# Reshaping a minibinder for a Megamonas CdiI protein

The target is a CdiI immunity protein domain-containing protein from Megamonas, and the binder is a helical miniprotein of 77 residues.

Target sequence: MDKFDDQYMLLEQLYEDSFYPDFLVDKLKYLLEDFINYLETNPKNQAEVEDKIYELIMNVNNFQYEFLDNDSEFDNLARECLLRDLEYILHWFHFPIDVEKVRSTREWD

Starting binder: DKEYYLRILRELEEALKNVEVEEESIIPLKLIRARVKRVETNMTKEGLLDPETEEMIREMLEETEEKLEEIKRKAAQ

Modelled complex:
């Protein structure tokens, strides 16, 4: 399985909720797509994959406050949606990584 | 039930139009606006207000009212 599931809808719950502006959800989707593209290269080193997860989390942290400028918030529902997609992605590529453990070593704001 | 929460929501929206804030309250005010918008989307998107959504709305409105009063108190100093 070298390619990600083309039937899986990234961030579906966020797109379906008008509370989240689509253009901001698009930015989150791009971060996920960049991570998926990385995994499609078949990386062998789990520590490297964990570093990429951390980079994604940091990019989300740097970006999340743009929601506040748009009468929105990157709230717990949004975090849970992102985490579910990350876990699905990791399962698809057979990486047994606990995203909550990676996240807990670096606080999401 | 829904009309009760809509009245509170409209009062909050009206109160938010006239808020003057200190620099330290800018981010808290943005959070209040986001929470008011969240309540609005929950109410306009659902035809029925299930118990979990109603409890969430109640808690969000109570917290939002408290934070807005705090911001107003600081601005009056």

The target's site is acidic and made mostly of loops, one carrying Asp17, Ser18, Phe19 and Tyr20, another Asp71, Ser72, Glu73 and Asp75. Nearby helices supply Leu68, Asp69 and Leu77. The binder lays its second helix across this surface, and every swap below is in the binder. All structures and binding effects here come from computation, and none has been measured.

## Ile27Glu + Lys30Arg

This pair is computed to be unfavorable against the starting design. Glu27 only grazes the target's Leu68, as isoleucine does, while Arg30 keeps lysine's salt bridge to Asp69 but gives up its packing on Leu68. Farther along, the binder's Arg33 and Lys37 pair with the target's Asp71, and Lys37 and Thr41 leave its Phe19. The new charge pairs apparently fail to repay the lost packing.

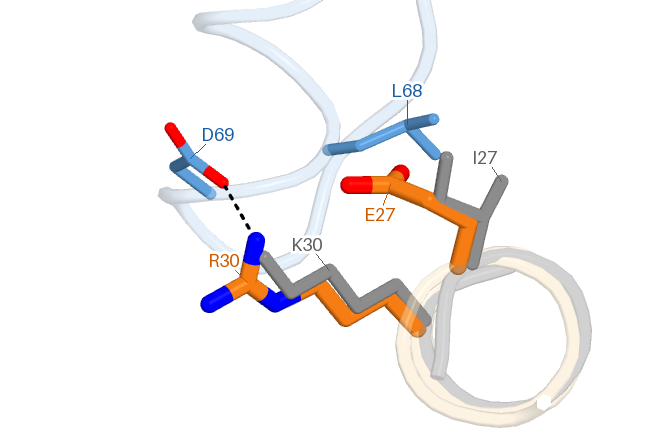
Lys30Arg and Ile27Glu beside the target's Leu68 and Asp69, with old side chains gray, new ones orange and target residues blue. Throughout, dashed lines are the polar contacts of just the one model drawn; the text counts only contacts that most of the models share.

## Arg35Ala + Arg38His

Together these swaps are expected to hurt badly, and the variant has no reliable docked position. In the starting design, Arg35 forms a salt bridge with the target's Glu73, while Arg38 pairs with Asp17 and Asp75, rests on Phe19 and hydrogen-bonds to Tyr20. Alanine and a shorter, largely neutral histidine probably cannot satisfy those carboxylates, though the blame cannot be divided here.

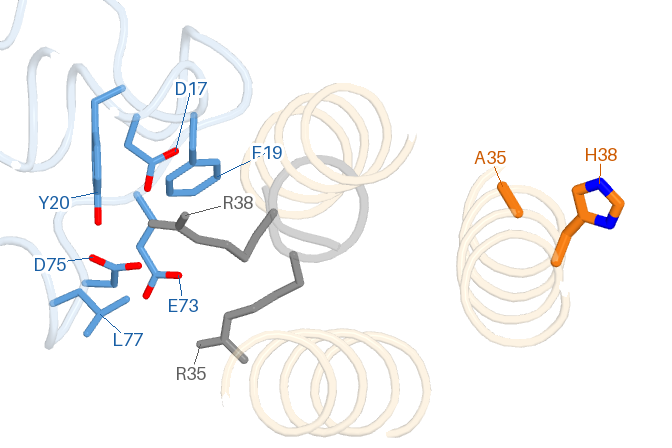
Arg38His and Arg35Ala, laid onto the earlier pose, with the target's Asp17, Phe19, Tyr20, Glu73 and Asp75.

## Lys45His

Lys45His makes essentially no predicted difference. The lysine, farther along the second helix, has no lasting contact with the target, and histidine merely brushes its Ser18. The position seems peripheral, and lysine stays.

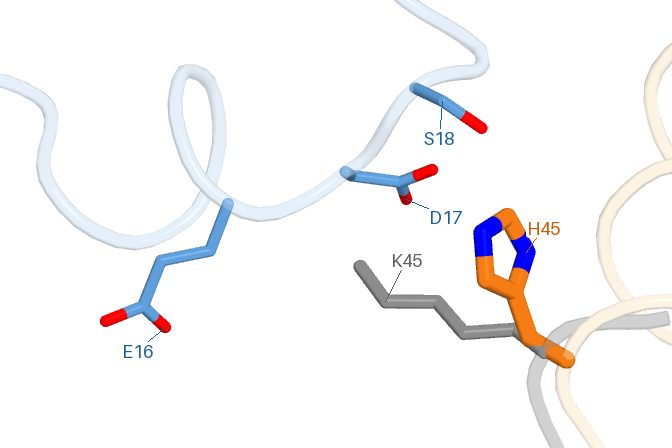
Lys45His near the target's Glu16, Asp17 and Ser18.

## Ala34Asp + Lys45Leu

The combination is computed to be strongly unfavorable and leaves the binder's placement uncertain. Ala34 sits against the target's Ser72, between Asp71 and Glu73 in the loop, so aspartate would bring bulk and negative charge to an already acidic spot. That makes it the likelier culprit, since Lys45 has no firm contact to lose, but it is not tested alone.

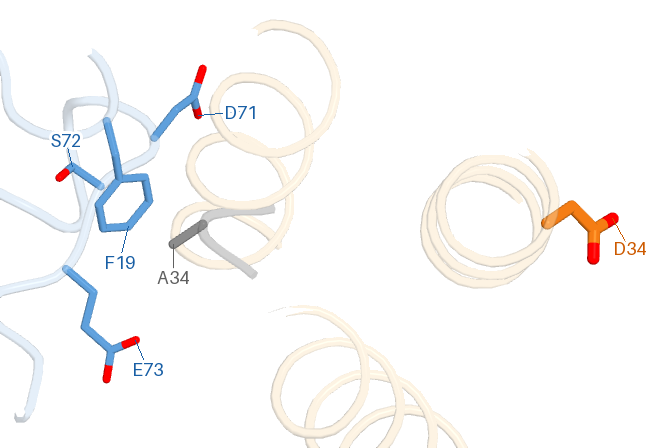
Ala34Asp, laid onto the earlier pose, with the target's Phe19, Asp71, Ser72 and Glu73.

## Lys37Leu + Thr41Gln

These two are expected to hurt. Both original residues lie against the target's Phe19. Gln41 stays there and adds a hydrogen bond to Ser18, whereas Leu37 moves over to Asp71, which also gains a salt bridge from the binder's Arg33. Trading a positive side chain for a hydrocarbon beside a carboxylate may cost more than the new bonds return.

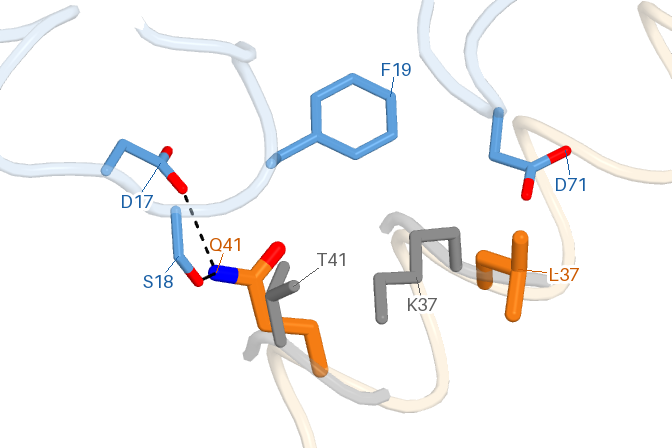
Thr41Gln and Lys37Leu with the target's Asp17, Ser18, Phe19 and Asp71.

## Lys30Tyr

On its own, Lys30Tyr is computed to be highly unfavorable, with no convincing complex emerging. Lysine suits this spot because its aliphatic stem lies on the target's Leu68 while its amine reaches Asp69. A rigid, neutral ring cannot make that salt bridge and may also be too bulky.

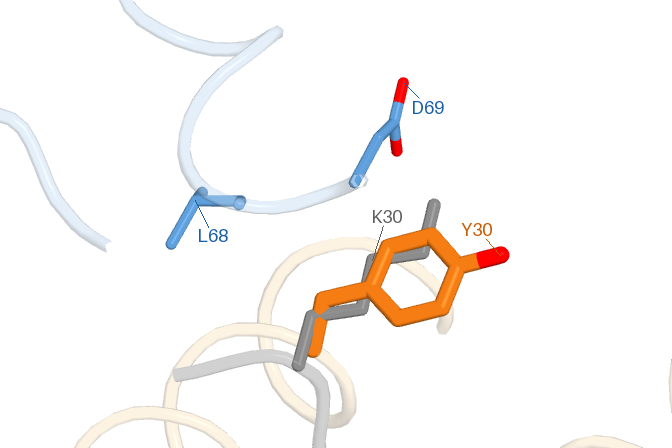
Lys30Tyr beside the target's Leu68 and Asp69.

## Lys37Tyr + Arg38Gly

A large loss is expected from this pair, and again the docking is unreliable. Both original side chains touch the target's Phe19, and glycine also strips away what Arg38 offers Asp17, Asp75 and Tyr20. Glycine tends to weaken helices too, so any effect of Tyr37 is obscured.

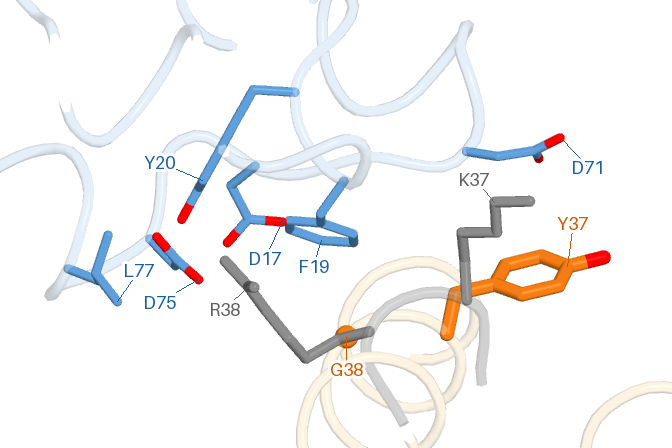
Arg38Gly and Lys37Tyr with the target's Asp17, Phe19, Tyr20, Asp71 and Asp75.

## Arg38Met + Lys45Thr

This variant is also computed to be very unfavorable, and it finds no dependable position on the target. Methionine is long and flexible but has no charge for the target's Asp17 and Asp75. With Lys45 making no stable contact, suspicion falls mainly on position 38.

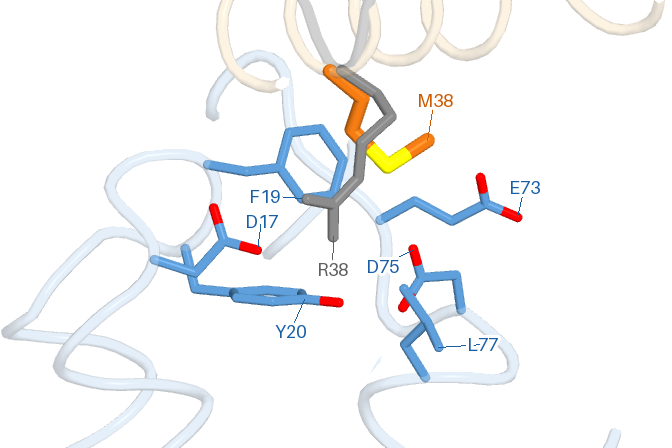
Arg38Met, laid onto the earlier pose, with the target's Asp17, Phe19, Tyr20 and Asp75.

## Leu31Trp

Leu31Trp is expected neither to help nor to hurt, and is not kept. Tryptophan covers the target's Leu68 and Glu73 just as leucine does, suggesting room to spare. Elsewhere, the binder's Arg33 engages the target's Asp71 and Leu68 backbone, but Lys37 leaves Phe19 and the binder's Glu65 comes near the like-charged Asp71.

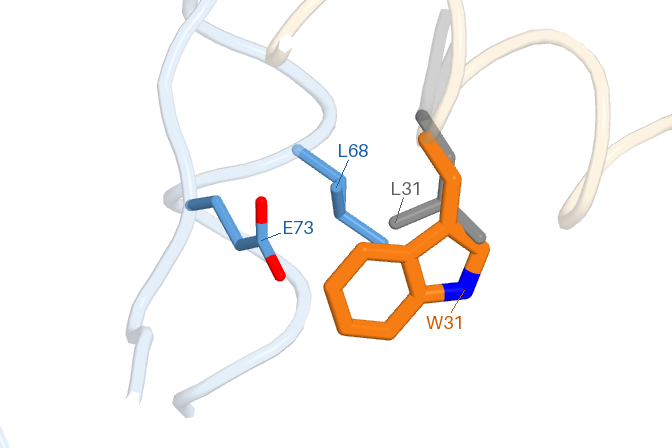
Leu31Trp against the target's Leu68 and Glu73.

## Leu68Ile

Leu68Ile, in the binder's third helix, is computed to be strongly favorable, and this becomes the best design so far. Neither side chain keeps any contact with the target. The binder's Arg33 gains a salt bridge to the target's Asp71 and a hydrogen bond to its Leu68 backbone, while Glu65 approaches Asp71 and Lys37 leaves Phe19. The same shifts accompany Leu31Trp without benefit, so they do not explain the gain. Altered packing within the binder is one possibility.

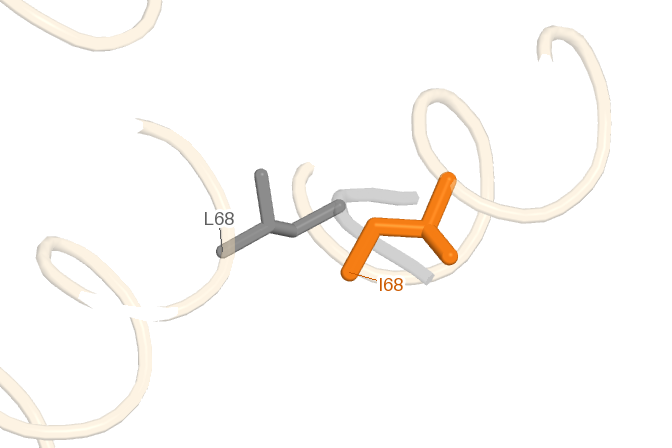
The binder's Leu68Ile, with the old binder laid onto the new pose and no target residue close enough to draw.

## Ser25Asn + Ala75Ile

Added to the Ile68 design, these swaps are expected to hurt considerably. Neither position, in the second and third helices respectively, holds on to the target before or after. The binder's Arg33 loses its hydrogen bond to the target's Leu68 backbone, although Lys37 regains Phe19 and Glu65 withdraws from Asp71. Such mixed changes hardly account for so large a drop.

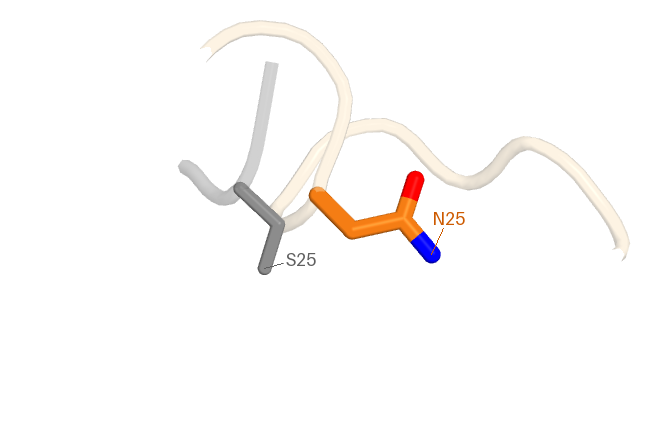
The binder's Ser25Asn, with no target residue close enough to draw.

## Thr41Val + Leu61Ala

This pair is expected to help, and both swaps join Ile68 in the best design so far. Valine has threonine's shape with a methyl in place of the hydroxyl, plausibly a better partner for the target's Phe19, which both touch. The binder's Lys37 also returns from the target's Asp71 to Phe19. Position 61, in the third helix, stays clear of the interface, but it could act indirectly, so the credit belongs to the pair.

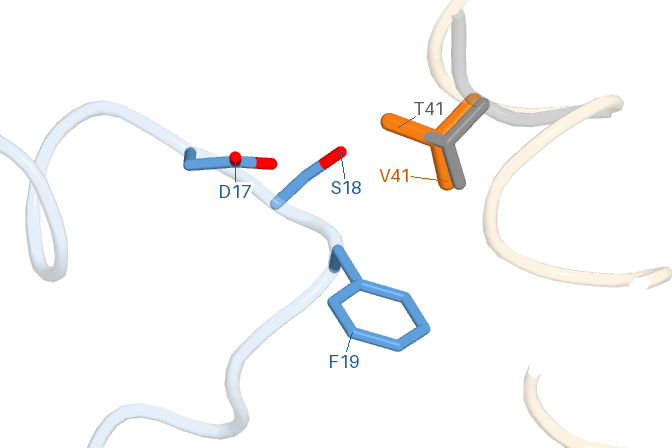
Thr41Val with the target's Asp17, Ser18 and Phe19.

## Arg35Ile

Against the updated design, Arg35Ile is computed to be markedly unfavorable. The salt bridge to the target's Glu73 disappears, and isoleucine makes no lasting contact in its place. With the rest of the interface unchanged, that charge pair is the likely reason.

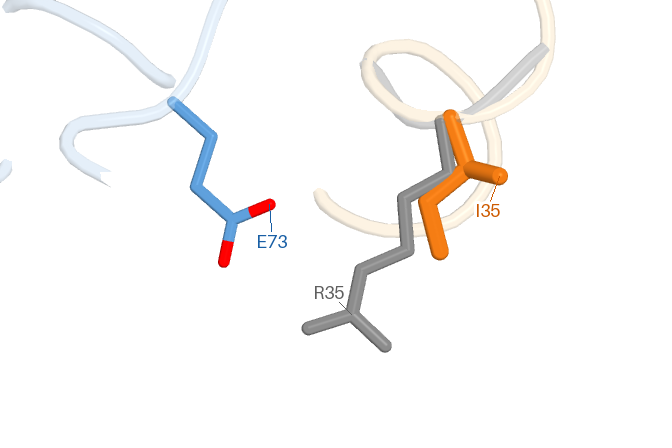
Arg35Ile beside the target's Glu73.

## Leu31Asn + Arg33Lys

The expectation is that these swaps hurt. Asn31 only skims the target's Leu68 and Glu73, where leucine is well seated. Lys33 preserves the packing and salt bridge with Asp71 but lacks arginine's hydrogen bond to the Leu68 backbone. The binder's Arg35 also lets go of Glu73, which may matter most, and moving Glu65 away from the target's Asp71 does not compensate.

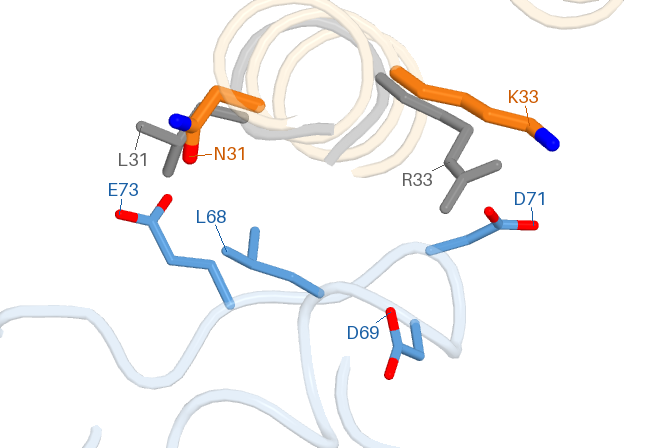
Arg33Lys and Leu31Asn with the target's Leu68, Asp69, Asp71 and Glu73.

## Arg38Met

By itself, Arg38Met is expected to hurt severely, leaving no trustworthy bound arrangement. No accompanying swap is needed for that loss. Methionine could in principle cover the target's Phe19, so what is missing is presumably the guanidinium that serves Asp17, Asp75 and Tyr20.

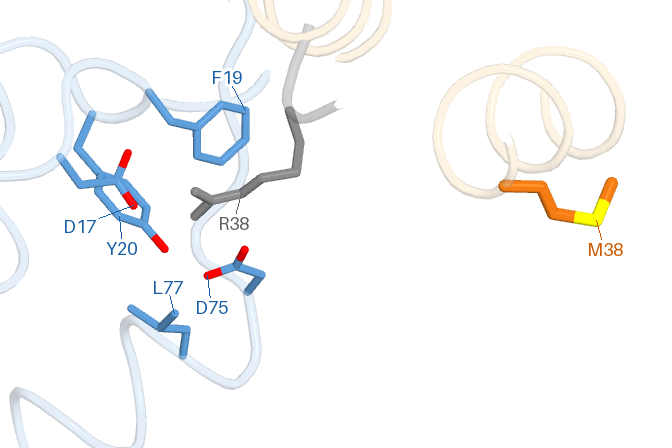
Arg38Met, laid onto the earlier pose, with the target's Asp17, Phe19, Tyr20 and Asp75.

## Arg38Leu + Val41Leu

The double leucine variant is computed to be deeply unfavorable. It still docks, with both leucines on the target's Phe19, but the bonds to Asp17, Asp75 and Tyr20 are gone, and the binder's Lys37 slips off the ring. Hydrophobic contact seems a poor substitute for arginine's polar network.

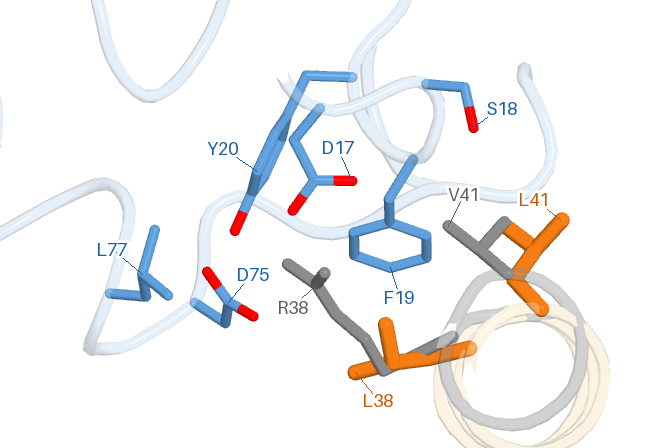
Arg38Leu and Val41Leu with the target's Asp17, Phe19, Tyr20 and Asp75.

## Arg35Gln

Arg35Gln is expected to hurt a great deal. Glutamine is polar but shorter and neutral, and it fails to hold the target's Glu73. The binder's Arg33 also loses its bonds to the target's Asp71 and Leu68 backbone, while Ala34 settles on Phe19 and Lys37 on Asp71. Taken with the isoleucine result, this suggests position 35 needs charge and reach.

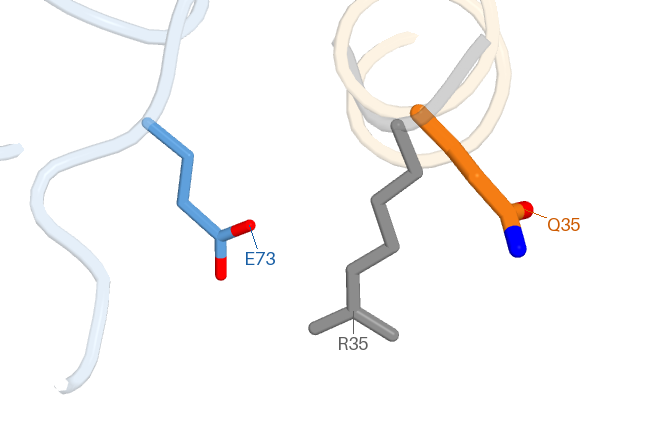
Arg35Gln beside the target's Glu73.

## Ile27Val + Leu31Thr

This pair is computed to be roughly neutral and is not carried forward. Val27 brushes the target's Tyr65 as well as Leu68, and Thr31 reduces leucine's packing on Leu68 and Glu73 to a light touch. Looser contact at position 31 therefore seems tolerable and is unlikely by itself to explain the loss with Leu31Asn + Arg33Lys.

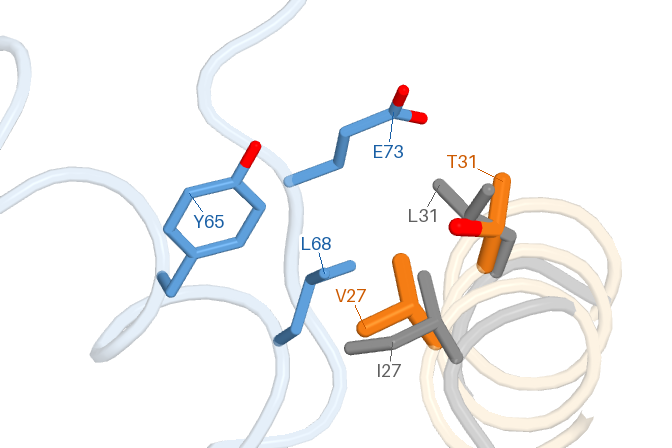
Leu31Thr and Ile27Val with the target's Tyr65, Leu68 and Glu73.

## What the target wants

The best design overall carries Thr41Val + Leu61Ala + Leu68Ile. It is predicted to be far better than the start, with a confidently modelled interface.

Final binder: DKEYYLRILRELEEALKNVEVEEESIIPLKLIRARVKRVEVNMTKEGLLDPETEEMIREMAEETEEKIEEIKRKAAQ

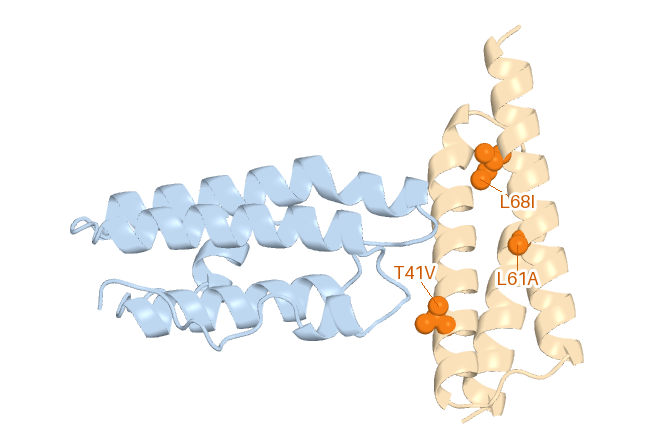
The final complex, with the target pale blue, the binder pale orange and the side chains that differ from the start as orange spheres.

The predictions favor a helix that presents long, positive side chains to this acidic site. The best-supported binder residues are Arg38, for the target's Asp17, Asp75, Phe19 and Tyr20, Arg35 for its Glu73, and Lys30 for its Leu68 and Asp69. Every variant that removes the charge at one of these positions is computed to be much worse. Arg33 adds bonds to the target's Asp71 and Leu68 backbone, though its own worth is not isolated.

Among these charges, the models favor a small residue like Ala34 against the target's Ser72, and Lys37 with a compact, nonpolar Val41 on its Phe19, although this evidence comes from paired swaps. Binder positions 31 and 45 look more forgiving. The predictions argue against replacing the key charges with neutral or greasy side chains, and probably against an acid at position 34. They also favor keeping the binder's Ile68, a reminder that a residue away from the interface can bring a large computed gain.